Designing a nanobody against ribosomal protein uL29

A tyrosine on one helix is the landmark of this site on the bacterial large ribosomal subunit protein uL29. The binder was a 123-residue nanobody, numbered sequentially along its chain rather than by an antibody scheme.

Target sequence: MKEIKDLNLKELKKLNDLDEKALKAELSTSAKNLYVLSMKKEVGELKQTHLIKALRRYIAQVKTVANSKGLNIG

Starting nanobody: QVQLVESGGGLAQAGGSLRLSCAASGRTSSINMMAWFRQPPGKEREFVAAGFVKDPTTYYADSVKGRFTISRDNAKNTVYLQMNSLKPEDTAVYYCAARAILGGNPRYKKIYWGQGTQVTVSS

The predicted pose of the binder on its target:
């Protein structure tokens, strides 16, 4: 992963259209990506450290959309 | 406290295979991810592969996709790296890493590292 587009982050409009299963999948995939990027940062491999912040922000957006729909996805 | 011990390194010819093992001990129930990194001579440590405890998802560096396979034995808390079609550029010290969530709070996370195992691939 070298750029934000490699993370396949969805726009807010698309997130609002997702059902519970799809929102859970987005959260799970994003958390796993964050774990790998965080390990890369620890060893100095991650050059584009802004990807971690972008991914954390995205995870927060997914949770916010779920909350607005009354869903508990984690 | 998690201890990681790598094994299975050694000398191989180009085109050959090796299988690395990483045994985890200690508070292993808190581990949610295990990974392999490597440090080639004169270079920084780089990601190789990752696997997750409760999920079959795997991640690979582009340089090893199709040649290396990460797998896990849940009963033994052991992760493996099957390394096929080895190339001289795979020569490195290979490190096992584990990510653990301490005390059940995801804010308190720690990454544990093994001591490394040398893999040398001659042409």
């Amino acid at each position: 992963m070298k750029e934000i587009k490699d993370l396949n982050l969805k726009e807010l409009k698309k997130l609002n259209d997702l059902d519970e299963k799809a929102l859970k999948a987005e959260l799970s995939t994003s958390a796993k990506n964050l774990y790998v990027l965080s390990m890369k940062k620890e060893v100095g491999e991650l050059k584009q450290t802004h990807l971690i912040k972008a991914l954390r922000r995205y995870i927060a957006q997914v949770k916010t959309v779920a909350n607005s729909k009354g869903l508990n996805i984690g | 406290q998690v201890q990681l011990v790598e094994s299975g390194g050694g000398l191989a010819q180009a085109g050959g295979s090796l299988r690395l093992s990483c045994a985890a001990s200690g508070r292993t129930s808190s581990i949610n991810m295990m990974a392999w990194f490597r440090q080639p001579p004169g270079k920084e440590r780089e990601f190789v592969a990752a696997g997750f405890v409760k999920d079959p998802t795997t991640y690979y560096a582009d340089s090893v996709k199709g040649r290396f396979t990460i797998s896990r034995d849940n009963a033994k808390n052991t992760v493996y790296l099957q390394m096929n079609s080895l190339k001289p550029e795979d020569t490195a010290v290979y490190y096992c890493a584990a990510r653990a969530i301490l005390g059940g709070n995801p804010r308190y996370k720690k990454i544990y590292w093994g001591q490394g195992t040398q893999v040398t691939v001659s042409s």

At the start, all three binder CDR loops touched that tyrosine, target Tyr35. CDR2 also gathered around target Lys32, while framework residues lay against target Met39, Lys40 and Val43. Every structure and outcome here was computed, not measured, by predicting the complex and assessing its interface. Each candidate was made from, and compared with, the best design so far, the incumbent. All mutations were in the binder.

1. A98Y enlarged a CDR3 alanine that only grazed target Met39. The candidate ranked worse. The tyrosine found no steady partner and neighboring binder Ala97 lost Met39, so the added bulk may have disturbed the base of the loop.

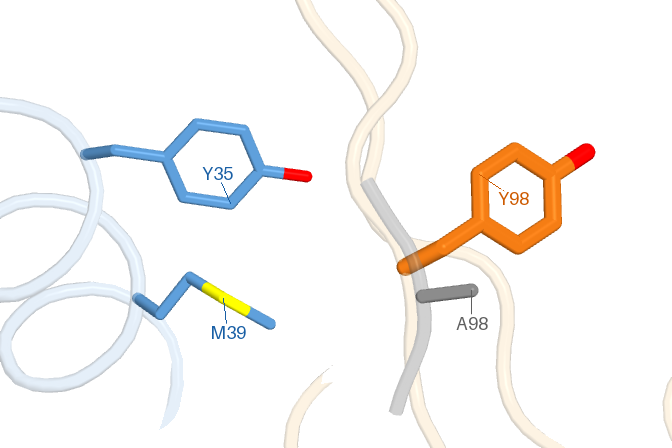
A98Y near target Tyr35 and Met39, with the old side chain gray, the new one orange and target residues blue. Only one of the repeated predictions is pictured each time, with dashes for its possible hydrogen bonds; the description keeps to bonds found in a majority of the models.

2. R99L replaced a CDR3 arginine resting on target Tyr35. It outperformed the start in silico and became the incumbent. Leucine kept the contact, and binder Ile101 and Lys109 joined it on the ring. A compact, nonpolar side chain probably suited this aromatic surface better than a long, charged one.

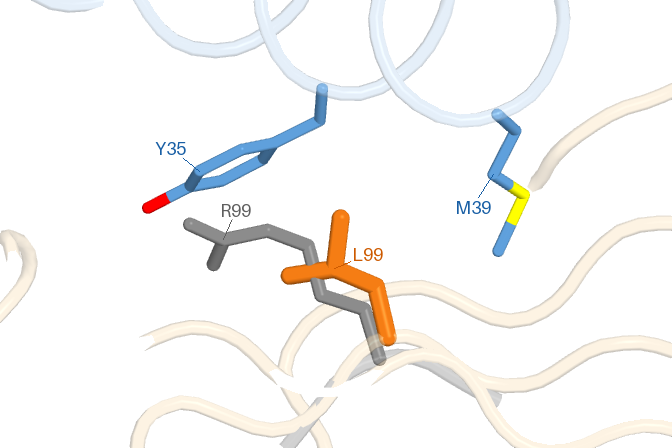
R99L with target Tyr35 and Met39.

3. F52W/T57H/I111L changed CDR2's Phe52, which touched target Lys32 and Tyr35; Thr57, which hydrogen-bonded to Lys32; and CDR3's Ile111, which lay on target Met39 and Glu42. The calculation disfavored it. Leu111 kept those partners, but Trp52 traded Tyr35 for target Val36 and His57 lacked the hydrogen bond. Either CDR2 change could have been costly.

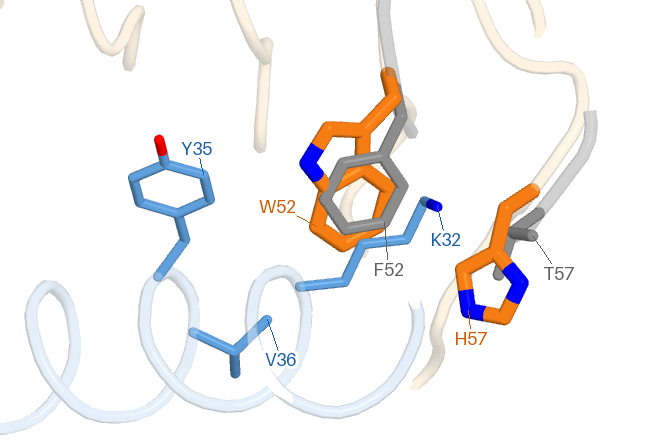
F52W and T57H with target Lys32, Tyr35 and Val36.

4. D55N/L99G/I111D altered the CDR2 aspartate salt-bridged to target Lys32, the leucine on target Tyr35 and the isoleucine on target Met39 and Glu42. This candidate ranked far worse. No reliable complex emerged, so there were no contacts to inspect. Removing a charge pair and two nonpolar side chains while putting an acid near Glu42 was plausibly too much at once.

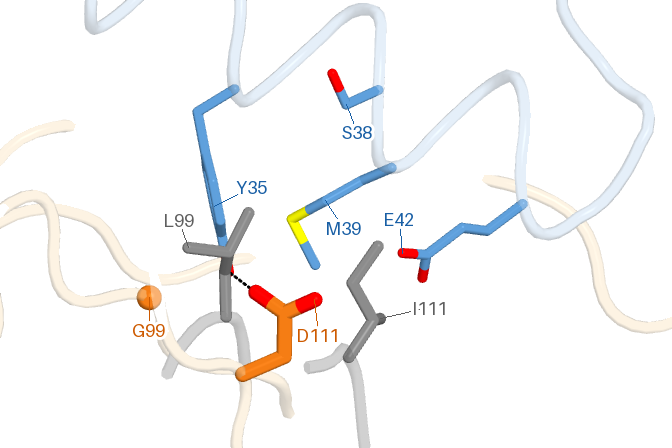
I111D and L99G with target Tyr35, Ser38, Met39 and Glu42.

5. N32P/R107W/K109H changed CDR1's Asn32, which brushed target Tyr35; CDR3's Arg107, which had no steady partner; and Lys109, which touched Tyr35 but sat near the like charge of target Arg56. The calculation favored the trio, and it was carried forward. Pro32 settled on Tyr35, Trp107 lay against target Leu34, Arg56 and Ile59, and His109 only skimmed target Ser38. Binder Pro106 gained target Ala31 and Leu34, and binder Asn105 hydrogen-bonded to target Lys63. New nonpolar packing and less charge repulsion may both have helped.

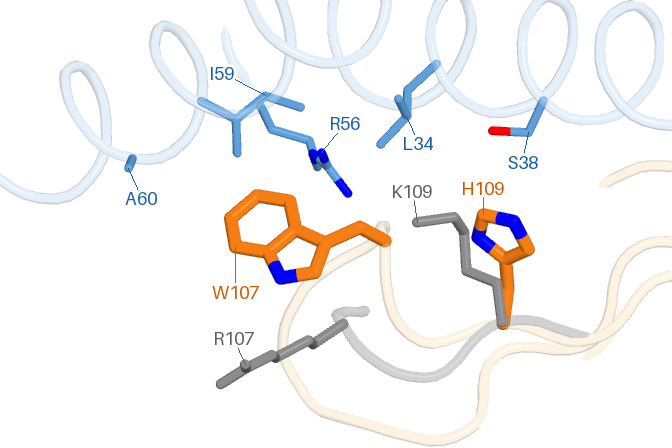
R107W and K109H, with the old binder laid onto the new pose, near target Leu34, Arg56 and Ile59.

6. G104I gave a side chain to a CDR3 glycine whose backbone hydrogen-bonded to target Lys63. The ranking was essentially unchanged, and the incumbent stayed. The bond persisted, as a backbone interaction can, and isoleucine added no contact.

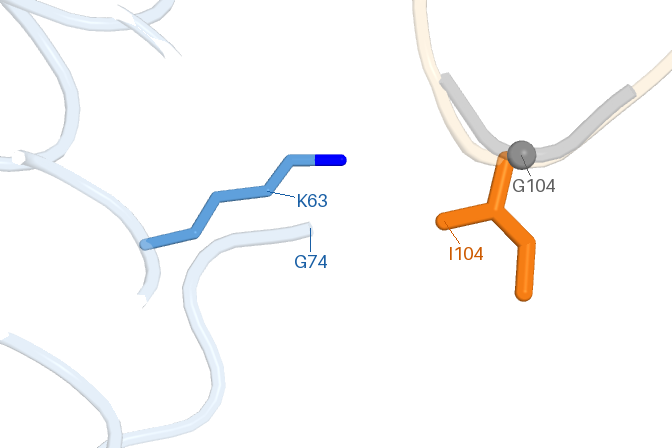
G104I with target Lys63 and Gly74.

7. M33V/P56G/W107F involved CDR1's Met33, on target Tyr35, Val36 and Met39; CDR2's Pro56, with no steady partner; and Trp107, on target Leu34, Arg56 and Ile59. The candidate ranked about level and was not kept. Val33 lost Val36 and Gly56 remained free, while Phe107 kept the tryptophan's partners and added a backbone hydrogen bond to Arg56. A smaller aromatic ring seemed adequate there.

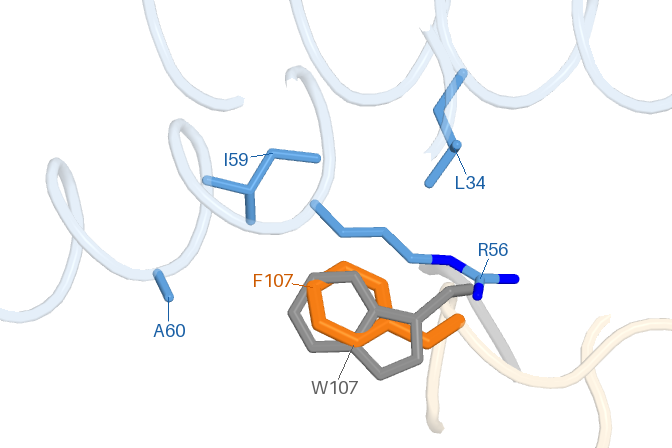
W107F with target Leu34, Arg56 and Ile59.

8. F52I/L99A/H109G shrank the residues on target Lys32, on Tyr35 and at the edge of Ser38, respectively. It underperformed badly in silico. Ile52 and Ala99 kept their partners, but Gly109 had none, and binder Asn105 and Pro106 lost contacts with the target. Thinner packing may have left CDR3 poorly supported.

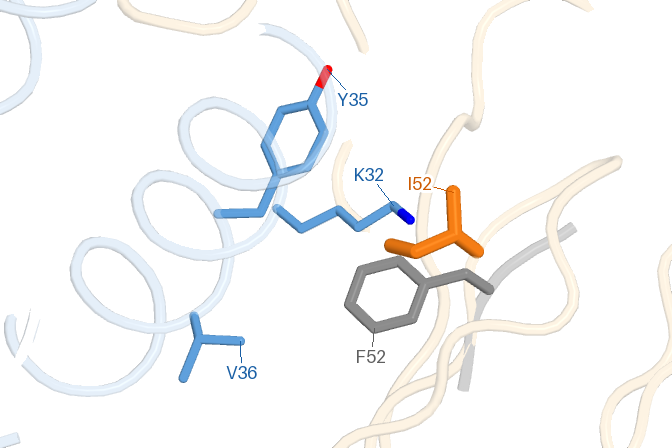
F52I with target Lys32, Tyr35 and Val36.

9. G104Y put an aromatic ring on the glycine bonded to target Lys63. The calculation showed no clear preference, so glycine remained. Tyrosine kept the backbone bond, leaned on Lys63 and target Gly74, and hydrogen-bonded to the Gly74 backbone. These extra contacts, involving the target's last residue, apparently counted for little.

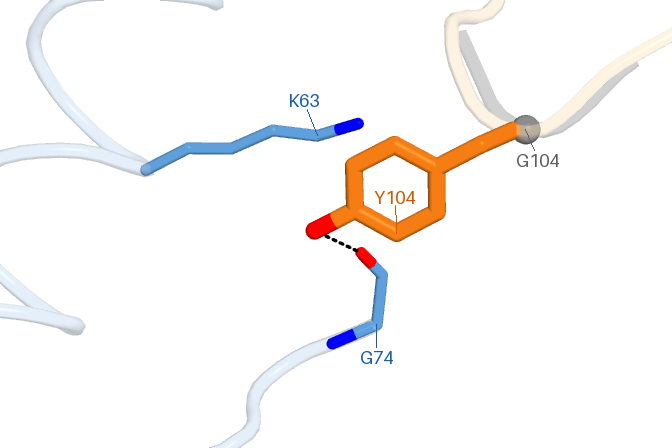
G104Y with target Lys63 and Gly74.

10. M33L/P106V/I111R changed the methionine on target Tyr35, Val36 and Met39; the CDR3 proline on target Ala31, Leu34, Tyr35 and Ile59; and the isoleucine on target Ser38, Met39 and Glu42. The result ranked far worse. Arg111 formed a salt bridge with Glu42, but Leu33 lost Val36 and Val106 barely reached Tyr35 and target Lys63. The new charge pair probably could not offset the lost packing.

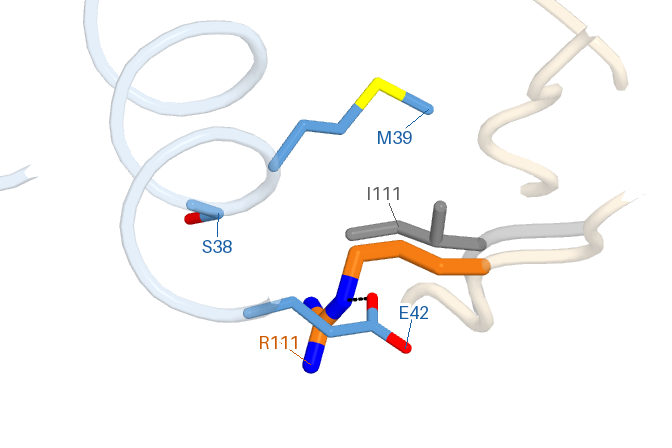
I111R with target Ser38, Met39 and Glu42.

11. P32I replaced the CDR1 proline on target Tyr35. It was disfavored by the calculation. Isoleucine still touched the ring, but binder Asn105 lost target Lys63, and binder Pro106 lost target Ala31 and Leu34. The cost may therefore have been indirect, through the seating of CDR3.

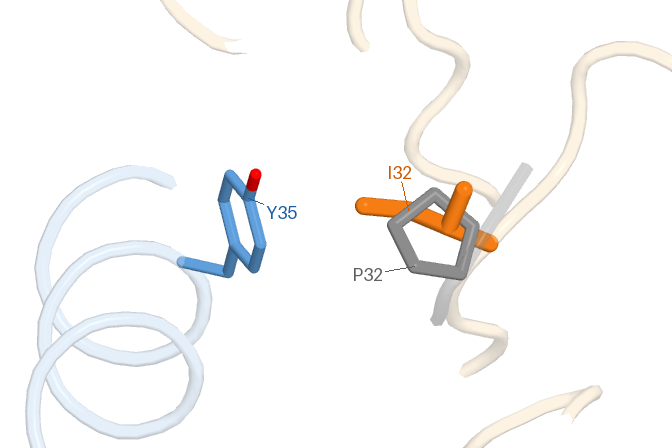
P32I with target Tyr35.

12. M33I put a branched side chain in place of the methionine spanning target Tyr35, Val36 and Met39. It roughly tied with the incumbent, which was retained. Isoleucine lost only Val36, suggesting that this contact was dispensable.

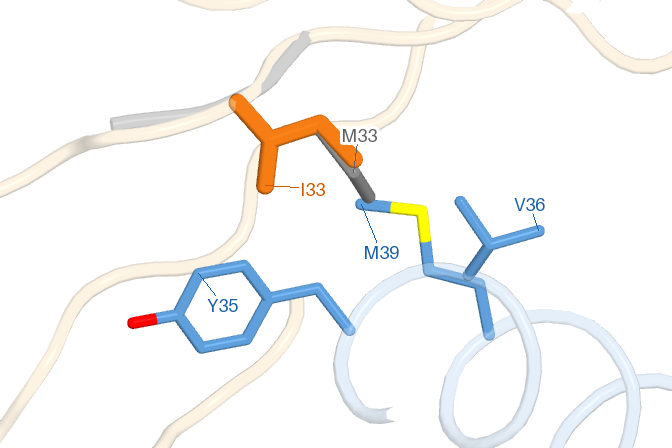
M33I with target Tyr35, Val36 and Met39.

13. F52L/Y59W/I111W changed the phenylalanine on target Lys32; CDR2's Tyr59, which hydrogen-bonded to target Asn33 and touched Val36; and the isoleucine on target Ser38, Met39 and Glu42. The set underperformed in silico. Leu52 kept Lys32, Trp59 lacked the Asn33 bond, and Trp111 added a hydrogen bond to Ser38. Binder Met33 and Ala35 lost Met39 while binder Phe47 and Ala50 gained it, hinting that larger rings had shifted the central packing.

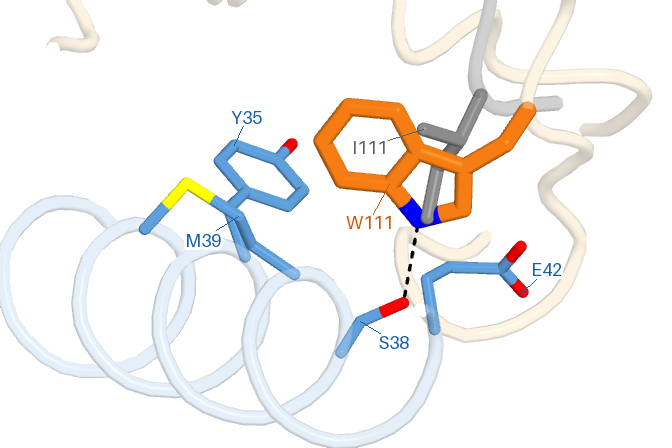
I111W with target Tyr35, Ser38, Met39 and Glu42.

14. D55Y/L99I/P106V replaced the aspartate paired with target Lys32, the leucine on target Tyr35 and the proline on target Ala31, Leu34, Tyr35 and Ile59. The calculation strongly disfavored it. Tyr55 touched Lys32 without a salt bridge, Ile99 added target Met39, and Val106 lost Ala31. Losing the charge pair or proline's rigidity could explain the drop, though neither was tested alone.

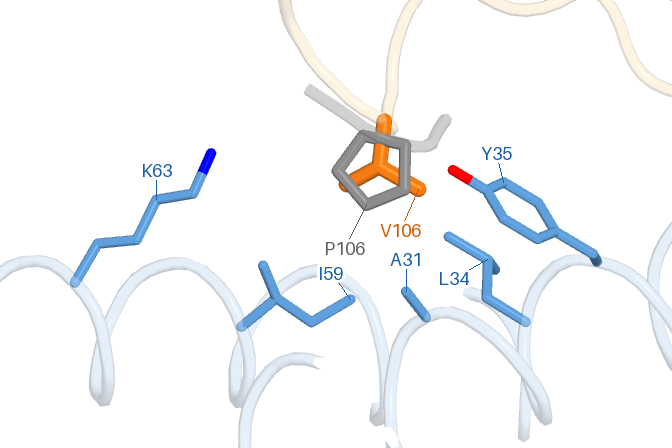
P106V with target Ala31, Leu34, Tyr35 and Ile59.

15. L99R restored the original arginine in place of the leucine on target Tyr35. This single mutation ranked far worse. Arginine still met the ring, but binder Ile101 lost it, Asn105 lost target Lys63 and Pro106 lost target Ala31. As in candidate 2, leucine seemed to help the surrounding loop settle onto the target.

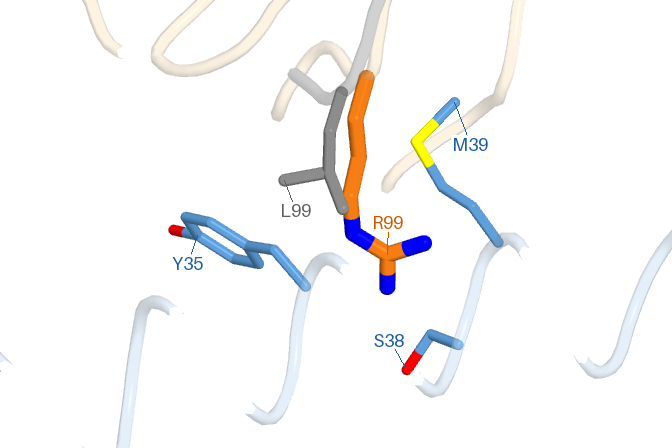
L99R with target Tyr35, Ser38 and Met39.

16. P32T/F52Y/N105W changed the proline on target Tyr35, the phenylalanine on target Lys32 and the CDR3 asparagine hydrogen-bonded to target Lys63. It ranked better and took over as incumbent. Thr32 and Tyr52 kept the same partners, while Trp105 exchanged the hydrogen bond for packing on target Ile59, Ala60 and Lys63. That broader cover was a plausible source of the gain, although the mutations were not separated.

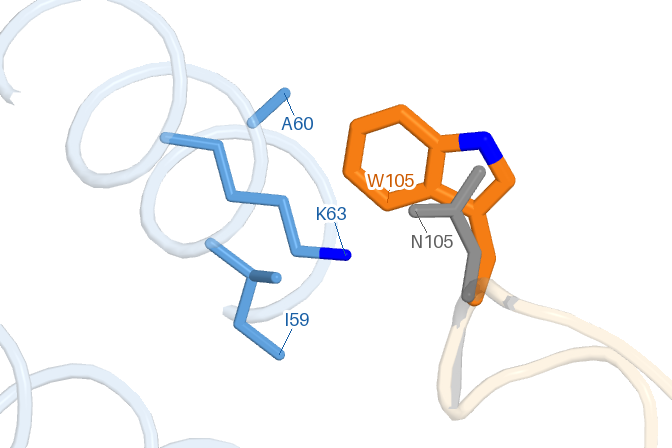
N105W with target Ile59, Ala60 and Lys63.

17. A35I enlarged the CDR1 alanine against target Met39. The candidate fell far below the incumbent in silico. Isoleucine still touched Met39, but binder Met33, Phe37 and Phe47 lost target Lys32, Lys40 and Val36, respectively. The extra bulk probably propped the surfaces apart.

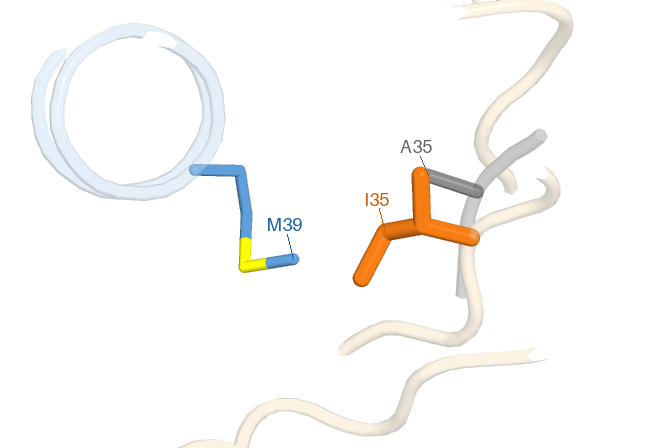
A35I with target Met39.

18. Y52M/T57N/L99W replaced the tyrosine on target Lys32, the threonine hydrogen-bonded to that lysine and the leucine on target Tyr35. It was heavily disfavored by the calculation. The prediction gave no trustworthy arrangement of the two proteins, so crowding by tryptophan and disruption around Lys32 remained only guesses.

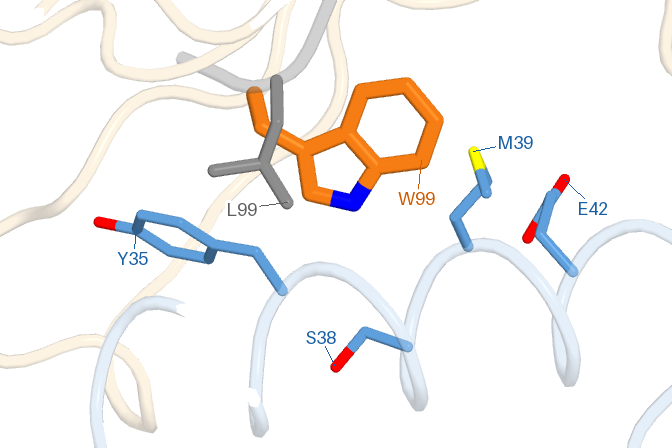
L99W with target Tyr35, Ser38, Met39 and Glu42.

The best design was candidate 16, which carried N32T/F52Y/R99L/N105W/R107W/K109H relative to the start. It ranked far better than the starting nanobody, and its interface was predicted with confidence.

Final nanobody: QVQLVESGGGLAQAGGSLRLSCAASGRTSSITMMAWFRQPPGKEREFVAAGYVKDPTTYYADSVKGRFTISRDNAKNTVYLQMNSLKPEDTAVYYCAALAILGGWPWYHKIYWGQGTQVTVSS

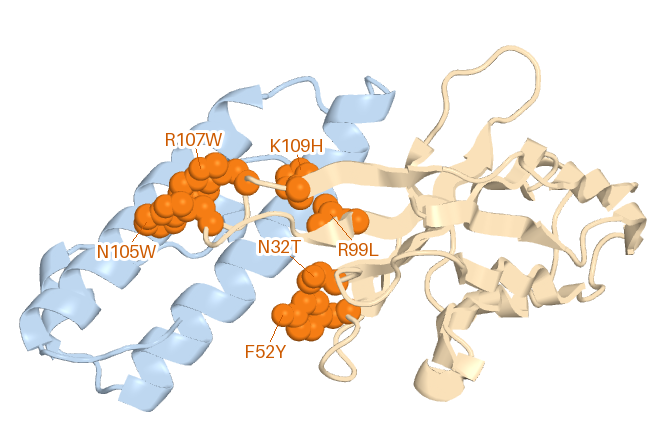
The final complex, with the target pale blue, the binder pale orange and side chains that differ from the start as orange spheres.

The predictions favor a largely nonpolar cover for this target. Its Tyr35 is surrounded by binder positions 32, 33, 99, 101 and 106, with leucine clearly preferred to arginine at 99. Target Met39 is best met by a small alanine at binder 35, flanked by Met33, Phe37 and Ile111, while framework Phe47 and Trp113 cover target Val36, Lys40 and Val43. The patch of target Leu34, Arg56, Ile59, Ala60 and Lys63 appears to suit aromatic rings at binder 105 and 107, with proline between them. Around target Lys32, the favored designs kept Asp55 for the salt bridge, Thr57 for the hydrogen bond and phenylalanine or tyrosine at 52, though these were only varied alongside other mutations.

The calculations argue against bulk at binder 35 or 98, isoleucine at 32, arginine at 99 and, less certainly, positive charge near target Arg56 or replacement of binder Pro106. The side chains tried at binder 104 brought no predicted benefit, even when they added contacts.